# A minibinder at the surface of MutT

The target is the DNA mismatch repair protein MutT from Salinivibrio.

Target sequence: MEIIAKYTDERVLPLQNKSVIKRDAARAIALDGDEILLMYTARYDDYSLPGGGMDAGETPEQAMIRELREETGARQIRDITPFGCFEEYRPWYRDGADVMHMLSYCFYCRVDRDLGTPTFEHYEFNNGMRPVWVSLNHAIAHNKAVMANSAKAGQSLIRETMLLEMIASQRLEQRHATA

Starting binder sequence: MEEEIKKLYEEFAEIYKKNPDADDEKFIKKWVKEKAKKYPNIPKKEVKFAVKMALYFVGGVYR

Backbone model:
Amino acid sequence: MEIIAKYTDERVLPLQNKSVIKRDAARAIALDGDEILLMYTARYDDYSLPGGGMDAGETPEQAMIRELREETGARQIRDITPFGCFEEYRPWYRDGADVMHMLSYCFYCRVDRDLGTPTFEHYEFNNGMRPVWVSLNHAIAHNKAVMANSAKAGQSLIRETMLLEMIASQRLEQRHATA
Amino acid sequence: MEEEIKKLYEEFAEIYKKNPDADDEKFIKKWVKEKAKKYPNIPKKEVKFAVKMALYFVGGVYR
């Protein structure tokens, strides 16, 4: 899968003599018209793509399917195609590492709009995380406002919002190409 | 500077571990303002960064 975007926190540079931990993730892009399936997290008032860390022995596609089912209860996951890979380097203060290097493998897919029951981890439940169908443009504007105004907006919101903007841009190109 | 930022991270992380509601916007803004006054050689953005790292590792927002 091709790397289509990068984010490097300047605080990790230069990487020389720094310990790097690698974490791979998979993320789902499920569209229905102008809406997209996202996770809304009430504690931080933000939107994120369904997804998470890859388990040992999983392909990126297998991890995407597992995370999408777990977080959203999605049914009839189908029409899976690669979107691209997001690469990031961020400061890391855990596991004896100075830097986290993450590749996020992102896939388009389709799912039934009627969702089943999510299987949440403890921290997801405590943070008020729930799946929602939401306007793509609304989610982008909302996340940008959170990043601009919230003292607790996290570093991952940069990636999530960049990805949503890229999804929106590709959809406009597709509409023009079929016109 | 990295060591000072990491110490601020550790201080807020300990507060947040003991007080799950320390991720309140008003509390964070007050804490950042106080630390920026106490340590005028540390840019305010770095104090904010230390808090965000504590929220990330204690609060589980690292997805």
């Amino acid at each position: 899968m091709e790397i289509i975007a990068k984010y490097t926190d300047e605080r990790v540079l230069p990487l020389q003599n720094k310990s790097v931990i690698k974490r791979d993730a998979a993320r789902a892009i499920a569209l229905d018209g102008d809406e997209i399936l996202l996770m809304y997290t009430a504690r931080y008032d933000d939107y994120s793509l369904p997804g998470g860390g890859m388990d040992a022995g999983e392909t990126p596609e297998q991890a995407m399917i597992r995370e999408l089912r777990e977080e959203t209860g999605a049914r009839q996951i189908r029409d899976i195609t690669p979107f691209g890979c997001f690469e990031e380097y961020r400061p890391w203060y855990r596991d004896g590492a100075d830097v986290m290097h993450m590749l996020s493998y992102c896939f388009y897919c389709r799912v039934d709009r009627d969702l089943g029951t999510p299987t949440f981890e403890h921290y997801e439940f405590n943070n008020g995380m729930r799946p929602v169908w939401v306007s793509l443009n609304h989610a982008i504007a909302h996340n940008k406002a959170v990043m601009a105004n919230s003292a607790k907006a996290g570093q991952s919101l940069i990636r999530e919002t960049m990805l949503l903007e890229m999804i929106a841009s590709q959809r406009l190109e597709q509409r023009h190409a079929t016109a | 500077m990295e060591e000072e930022i990491k110490k601020l991270y550790e201080e807020f992380a300990e507060i947040y571990k003991k007080n799950p509601d320390a991720d309140d916007e008003k509390f964070i803004k007050k804490w950042v303002k106080e630390k920026a006054k106490k340590y005028p050689n540390i840019p305010k953005k770095e104090v904010k960064f230390a808090v965000k790292m504590a929220l990330y590792f204690v609060g589980g927002v690292y997805r």

Every structure and change in binding described here is computed by a model, and none is measured.

## The C-terminal tail and the first loop

The first candidate carries V61L and R63V in the binder's tail. In the starting design, our baseline, V61 grazes target Y44, and the backbone of R63 hydrogen-bonds to target S156 and R159. The prediction is that this variant binds less strongly. L61 only brushes target Y123, while V63 rests against target M102 without those hydrogen bonds. Their loss may be the cost, though the two replacements cannot be separated. Weaker candidates like this one are dropped.

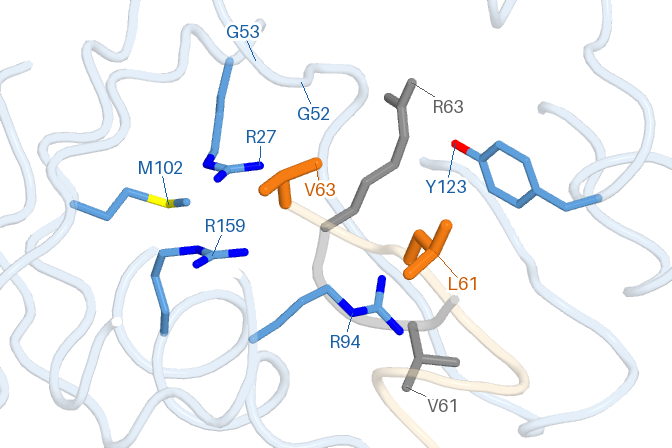
R63V and V61L near target M102, Y123 and R159, with old side chains gray, new ones orange and target residues blue. Dashes in these pictures mark polar contacts in a single prediction; the text follows the consensus of the predictions, so the two can differ.

D23E lengthens a loop residue that forms a salt bridge with target R43 and a backbone hydrogen bond with target K152. In the model, this renders the binder less sticky. E23 pairs with both positive charges, but the backbone bond disappears, and binder P20 and D21 let go of target R43. The extra methylene probably displaces the loop.

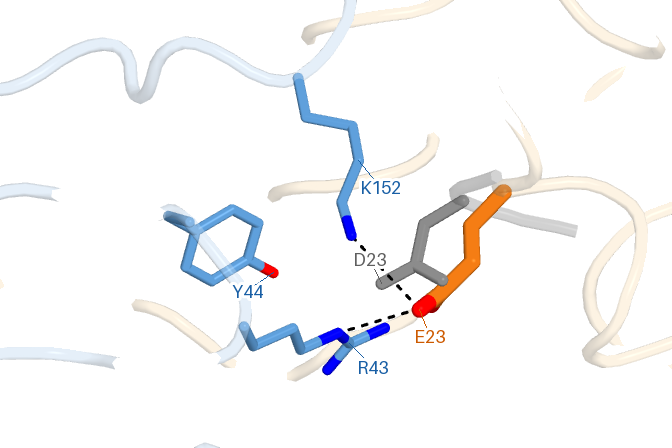
D23E beside target R43, Y44 and K152.

Next come Y16F, Y56K and R63Y. Binder Y16 hydrogen-bonds to target Y44, Y56 bonds to target R90 and leans on W92, and R63 holds the tail through its backbone. The combination weakens predicted binding. The binder adopts a different pose, with F16 against target W92, K56 reaching target G51, E71 and M129, and Y63 still bonded to target R159. These contacts apparently fail to repay the loss of the original arrangement.

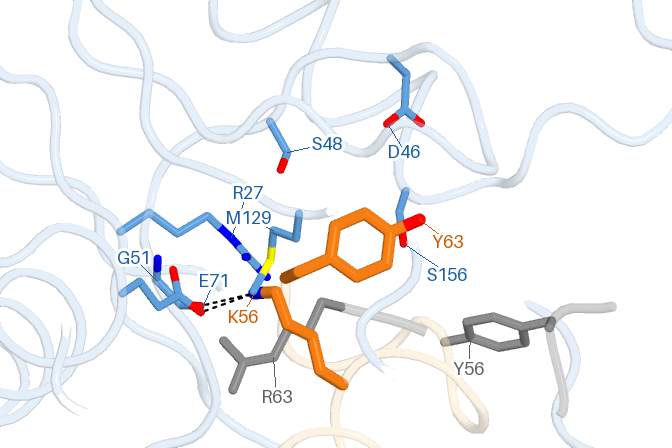
R63Y and Y56K among target G51, E71, M129 and S156.

## The helical face

F49M replaces a ring on binder helix 3 that lies against target R11 and P91. It seems from the model that this variant binds far less strongly than the baseline. No reliable bound arrangement emerges, so there are no new contacts to read. Methionine is hydrophobic but flexible, which suggests that this site needs the flat face of a ring.

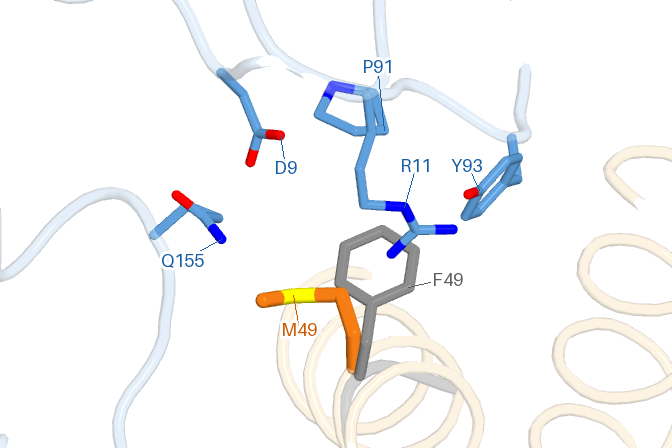
F49M with target R11, P91 and Y93.

Y9V shortens a helix 1 residue that rests on target Y93. It leaves the modelled binder less sticky. V9 makes no lasting contact, and binder E2 ends up near the like charge of target D98. Valine is probably too short to cover the target's ring.

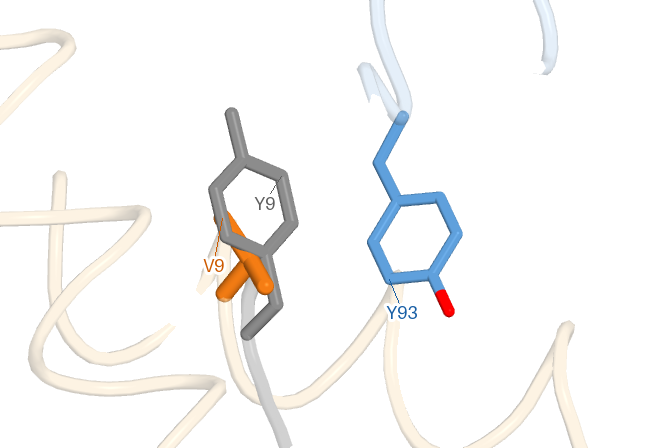
Y9V next to target Y93.

K29R, F49L and Y62F arrive together. K29 touches target A151, F49 lies on target R11 and P91, and Y62 meets target W92. The set greatly weakens predicted binding. All these contacts survive, and R29 and F62 also reach target N149 and M100, respectively, so the local contacts do not explain the drop. Given F49M, the missing ring is a reasonable suspect.

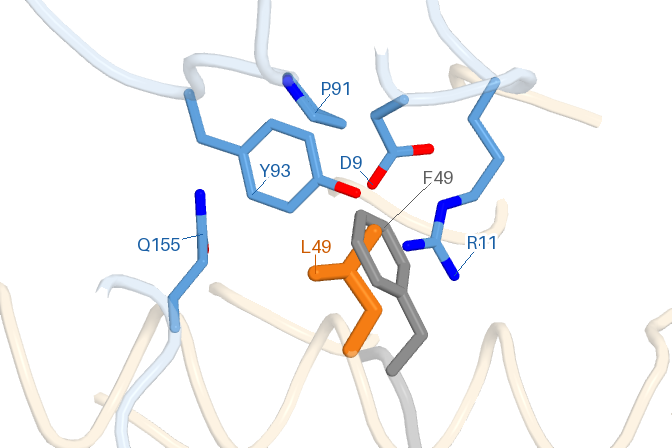
F49L facing target R11, P91 and Q155.

Y56N and R63F alter the binder ring that engages target R90 and W92 and the terminal residue bonded to target S156 and R159. This variant appears in the model to bind less strongly. N56 turns to target G154 and the Q155 backbone, while F63 settles against target R23 and M102. Losing the ring beside target W92 may matter, as it may with Y56K, but neither replacement is tested alone.

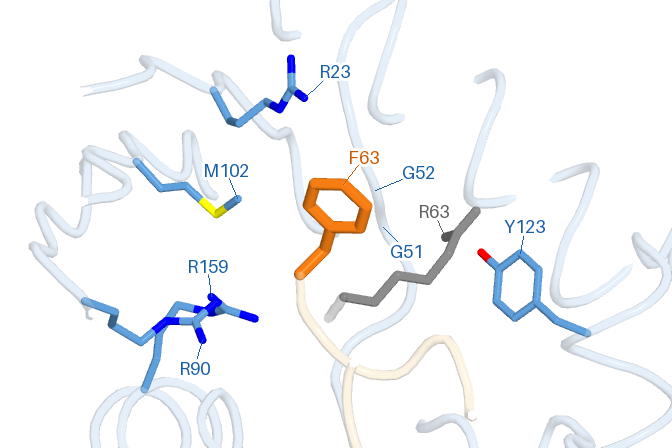
R63F near target R23, M102 and R159.

E25Q neutralizes a helix 2 residue that hydrogen-bonds to target S150 and the A151 backbone. The binder is predicted to become less sticky. Q25 keeps both bonds, although it fits less closely against S150. The negative charge may be useful because target K152 is nearby.

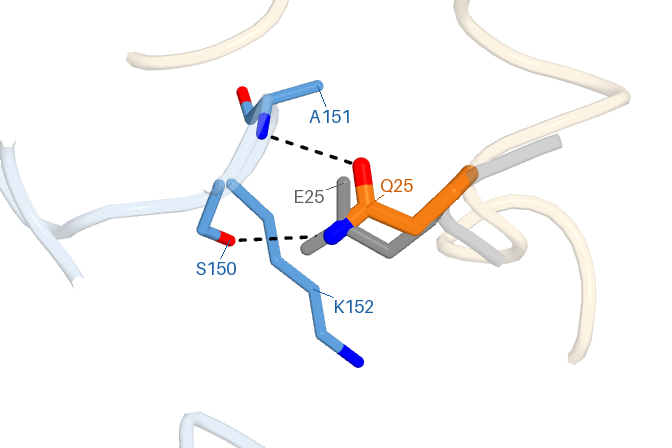
E25Q alongside target S150, A151 and K152.

Y16V and F49R remove two binder rings, one hydrogen-bonded to target Y44 and the other lying on target R11 and P91. Together they sharply weaken computed binding. The model cannot place the binder with confidence. An arginine facing target R11 plausibly adds repulsion to the loss of the ring, although Y16V may contribute.

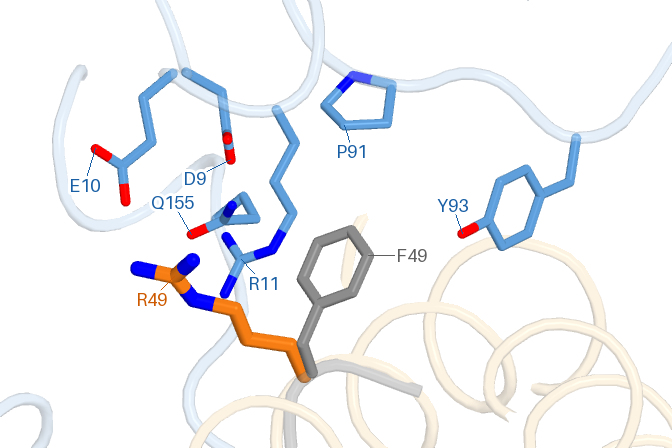
F49R, overlaid on the baseline pose, near target D9, R11 and P91.

The next candidate combines K29Y, L55M and V61K. K29 touches target A151, L55 lies along target K152, and V61 skims target Y44. It is expected to bind less strongly than the baseline, which is still the starting design. M55 stays with target K152, but neither Y29 nor K61 finds a steady partner, so the likely problem is contact surrendered for nothing in return.

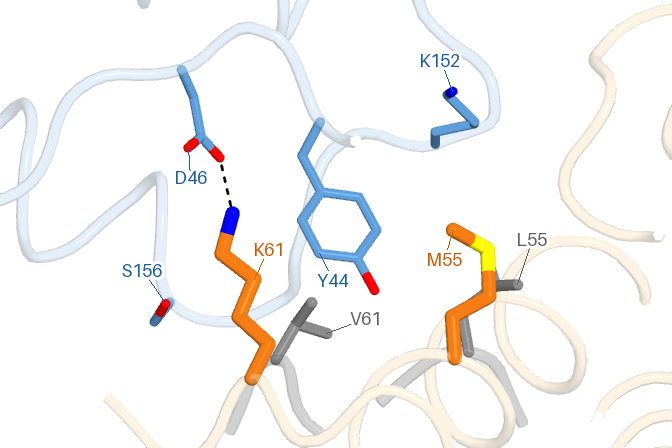
L55M and V61K with target Y44, D46 and K152.

## Helices 2 and 3 and the adjoining tail

K29M and K52R replace two binder lysines, the first touching target A151 and the second hydrogen-bonding to the backbone of target A153. In the model, they render the binder stickier, and both enter the baseline. M29 keeps the contact with A151, R52 lies against A153, and binder Y56 gains contact with target Q155. Closer packing over these small alanines may explain the gain, though neither replacement can claim it alone.

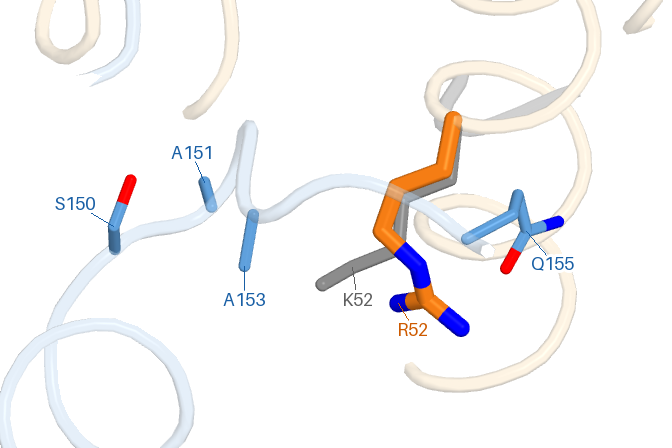
K52R beside target A151, A153 and Q155.

F57I, V61W and R63K follow. F57 contacts target W92, Y93 and R94, and V61 rests on target Y44. In this baseline, R63 forms a salt bridge with target E71 and also meets target S48, L49, M129 and R159. The trio strengthens predicted binding and is carried forward. I57 keeps the same neighbors, W61 spans target Y44 and N127, and K63 retains the salt bridge while bonding to the backbone of target G51. The broad indole may cover surface that valine cannot reach, but the gain belongs to the set.

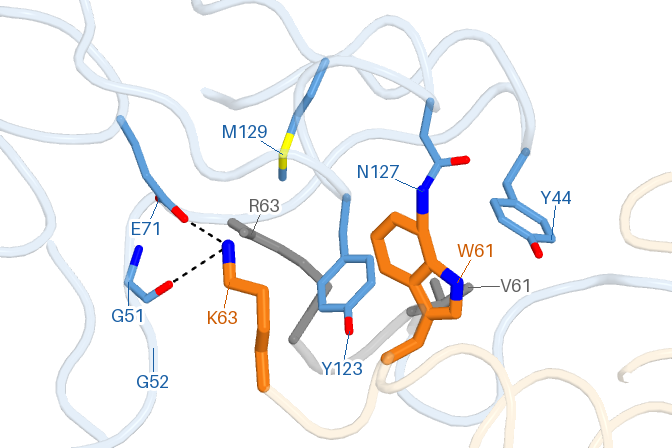
R63K and V61W among target Y44, G51, E71 and N127.

Y62D and K63R change the tip of the tail. Y62 nestles among target R23, W92 and R94, while K63 engages target G51 and E71. It seems from the model that this variant binds less strongly. D62 forms salt bridges with target R23 and R94, and R63 keeps target E71 but approaches the positive charge of target R27. Binder W61 also loses target N127. The new ion pairs may not repay the lost ring and the cost of stripping water from charges.

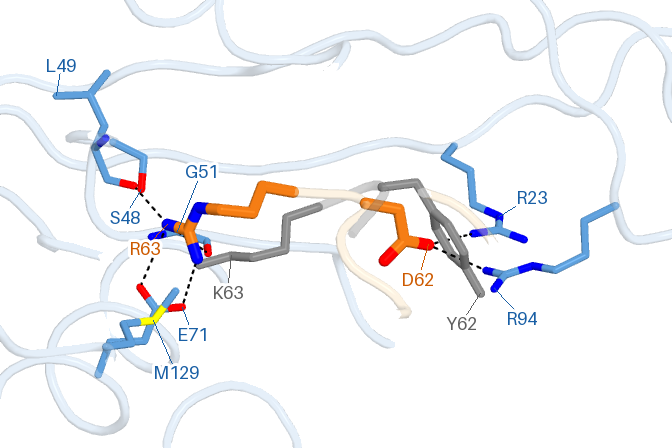
K63R and Y62D near target R23, E71 and R94.

F49Y adds a hydroxyl to the binder ring that now touches target R11, P91 and Q155. This makes the modelled binder stickier, and it joins the baseline. Y49 keeps those partners and adds a hydrogen bond to target D9. Unlike methionine, leucine or arginine, tyrosine preserves the aromatic face, and its reach to the aspartate probably supplies the gain.

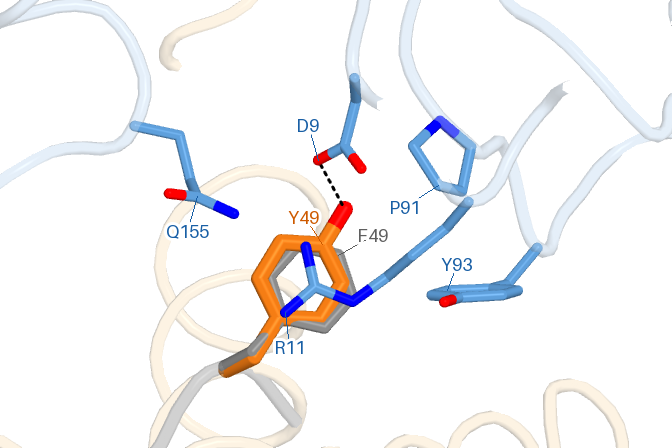
F49Y with target D9, R11, P91 and Q155.

## The first loop and helices 1 and 3

P20L replaces a loop proline whose backbone hydrogen-bonds to target R43. It weakens predicted binding. L20 keeps that bond, but binder D23 loses the salt bridge it makes with target K152 in the baseline. Proline's rigidity probably helps to position its neighbors.

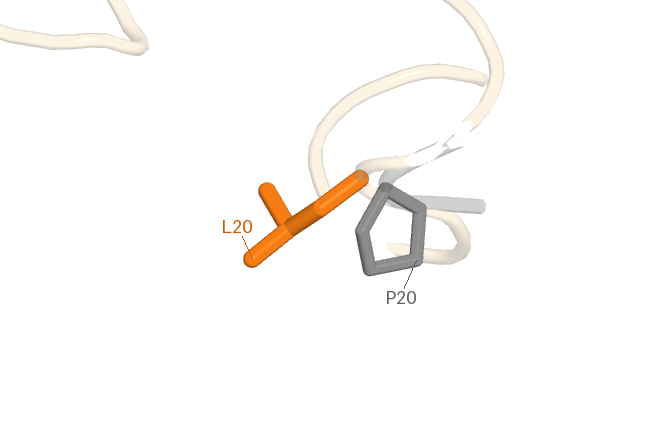
P20L, with no target residue close enough to be drawn.

L55A trims the helix 3 side chain that lies along target K152. The variant is predicted to bind far less strongly, and no trustworthy complex emerges. A lysine's hydrocarbon stem offers a hydrophobic surface, which leucine and methionine both reach and alanine probably cannot.

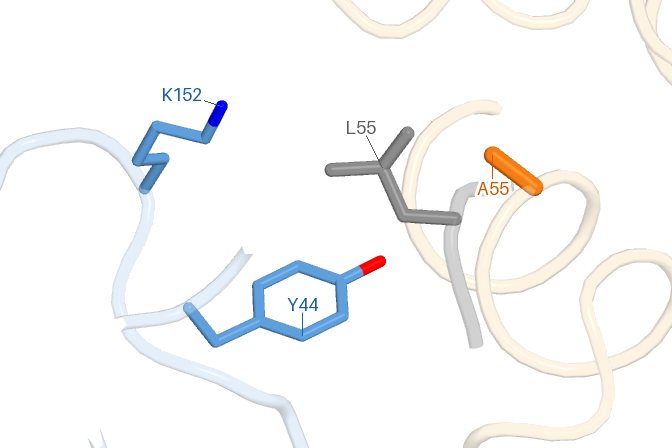
L55A near target Y44 and K152.

D23Q changes the binder aspartate that now forms salt bridges with both target R43 and K152. In the model, it renders the binder far less sticky. Its placement on the target becomes uncertain. Glutamate adds only length, whereas glutamine also removes the charge, so both size and charge appear to matter.

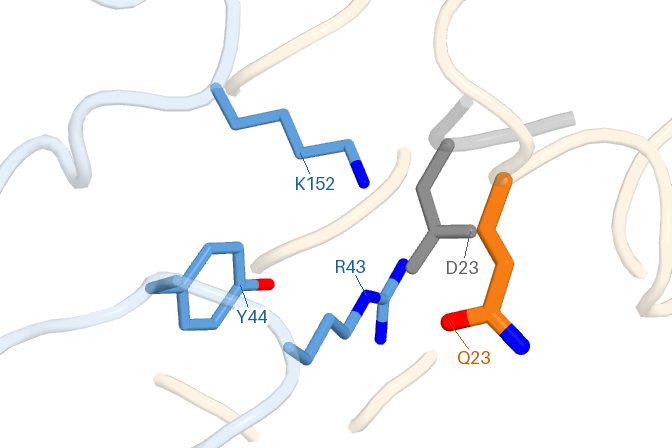
D23Q with target R43, Y44 and K152.

K6S, Y9S and G59P affect two helices. K6 and Y9 both rest on target Y93, while G59 only grazes target Y123. The set greatly weakens predicted binding and yields no dependable pose. The serines probably uncover target Y93, and proline may distort the end of helix 3, but their effects cannot be separated.

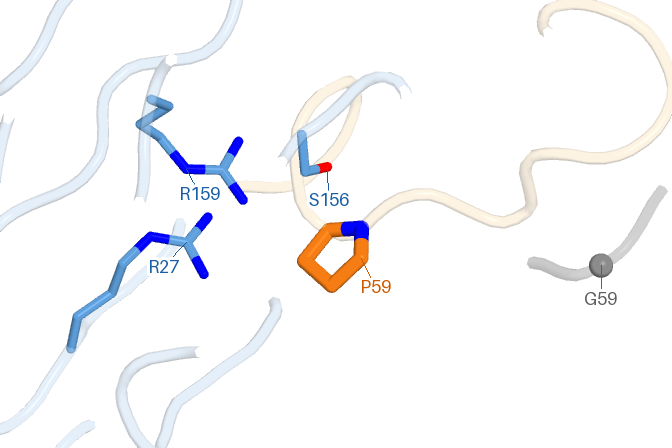
G59P, overlaid on the baseline pose, near target R27, S156 and R159.

## The whole interface

The best design carries K29M, F49Y, K52R, F57I, V61W and R63K, and is predicted to bind far more strongly than the starting design.

Final binder sequence: MEEEIKKLYEEFAEIYKKNPDADDEKFIMKWVKEKAKKYPNIPKKEVKYAVRMALYIVGGWYK

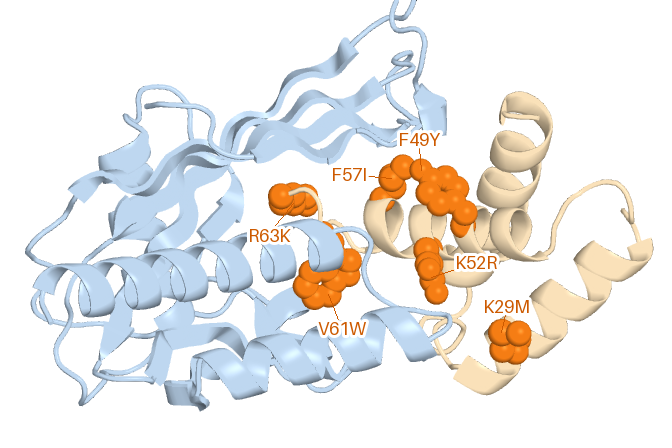
The final complex, with the target pale blue, the binder pale orange and side chains that differ from the start as orange spheres.

The predictions favor an aromatic ring at binder position 49, preferably tyrosine, to lie on target R11 and P91 and bond to D9. Around target R43 and K152, they favor a short acid at binder position 23, supported by proline at 20, glutamate at 25 and leucine at 55. Tyrosine at binder position 9 covers target Y93. Each of these preferences rests on a replacement tested alone.

Grouped replacements give less certain guidance. They favor binder M29 and R52 over target A151 and A153, tyrosines at 56 and 62 with isoleucine at 57 around target W92, tryptophan at 61 across target Y44 and N127, and lysine at 63.

The model disfavors removing the ring at binder position 49, shrinking 9 or 55, lengthening the acid at 23, and neutralizing 23 or 25. Candidates that trade a well-seated ring for new salt bridges also fare worse. The predicted gains come from designs that keep the main packing partners and reach a little farther across the target.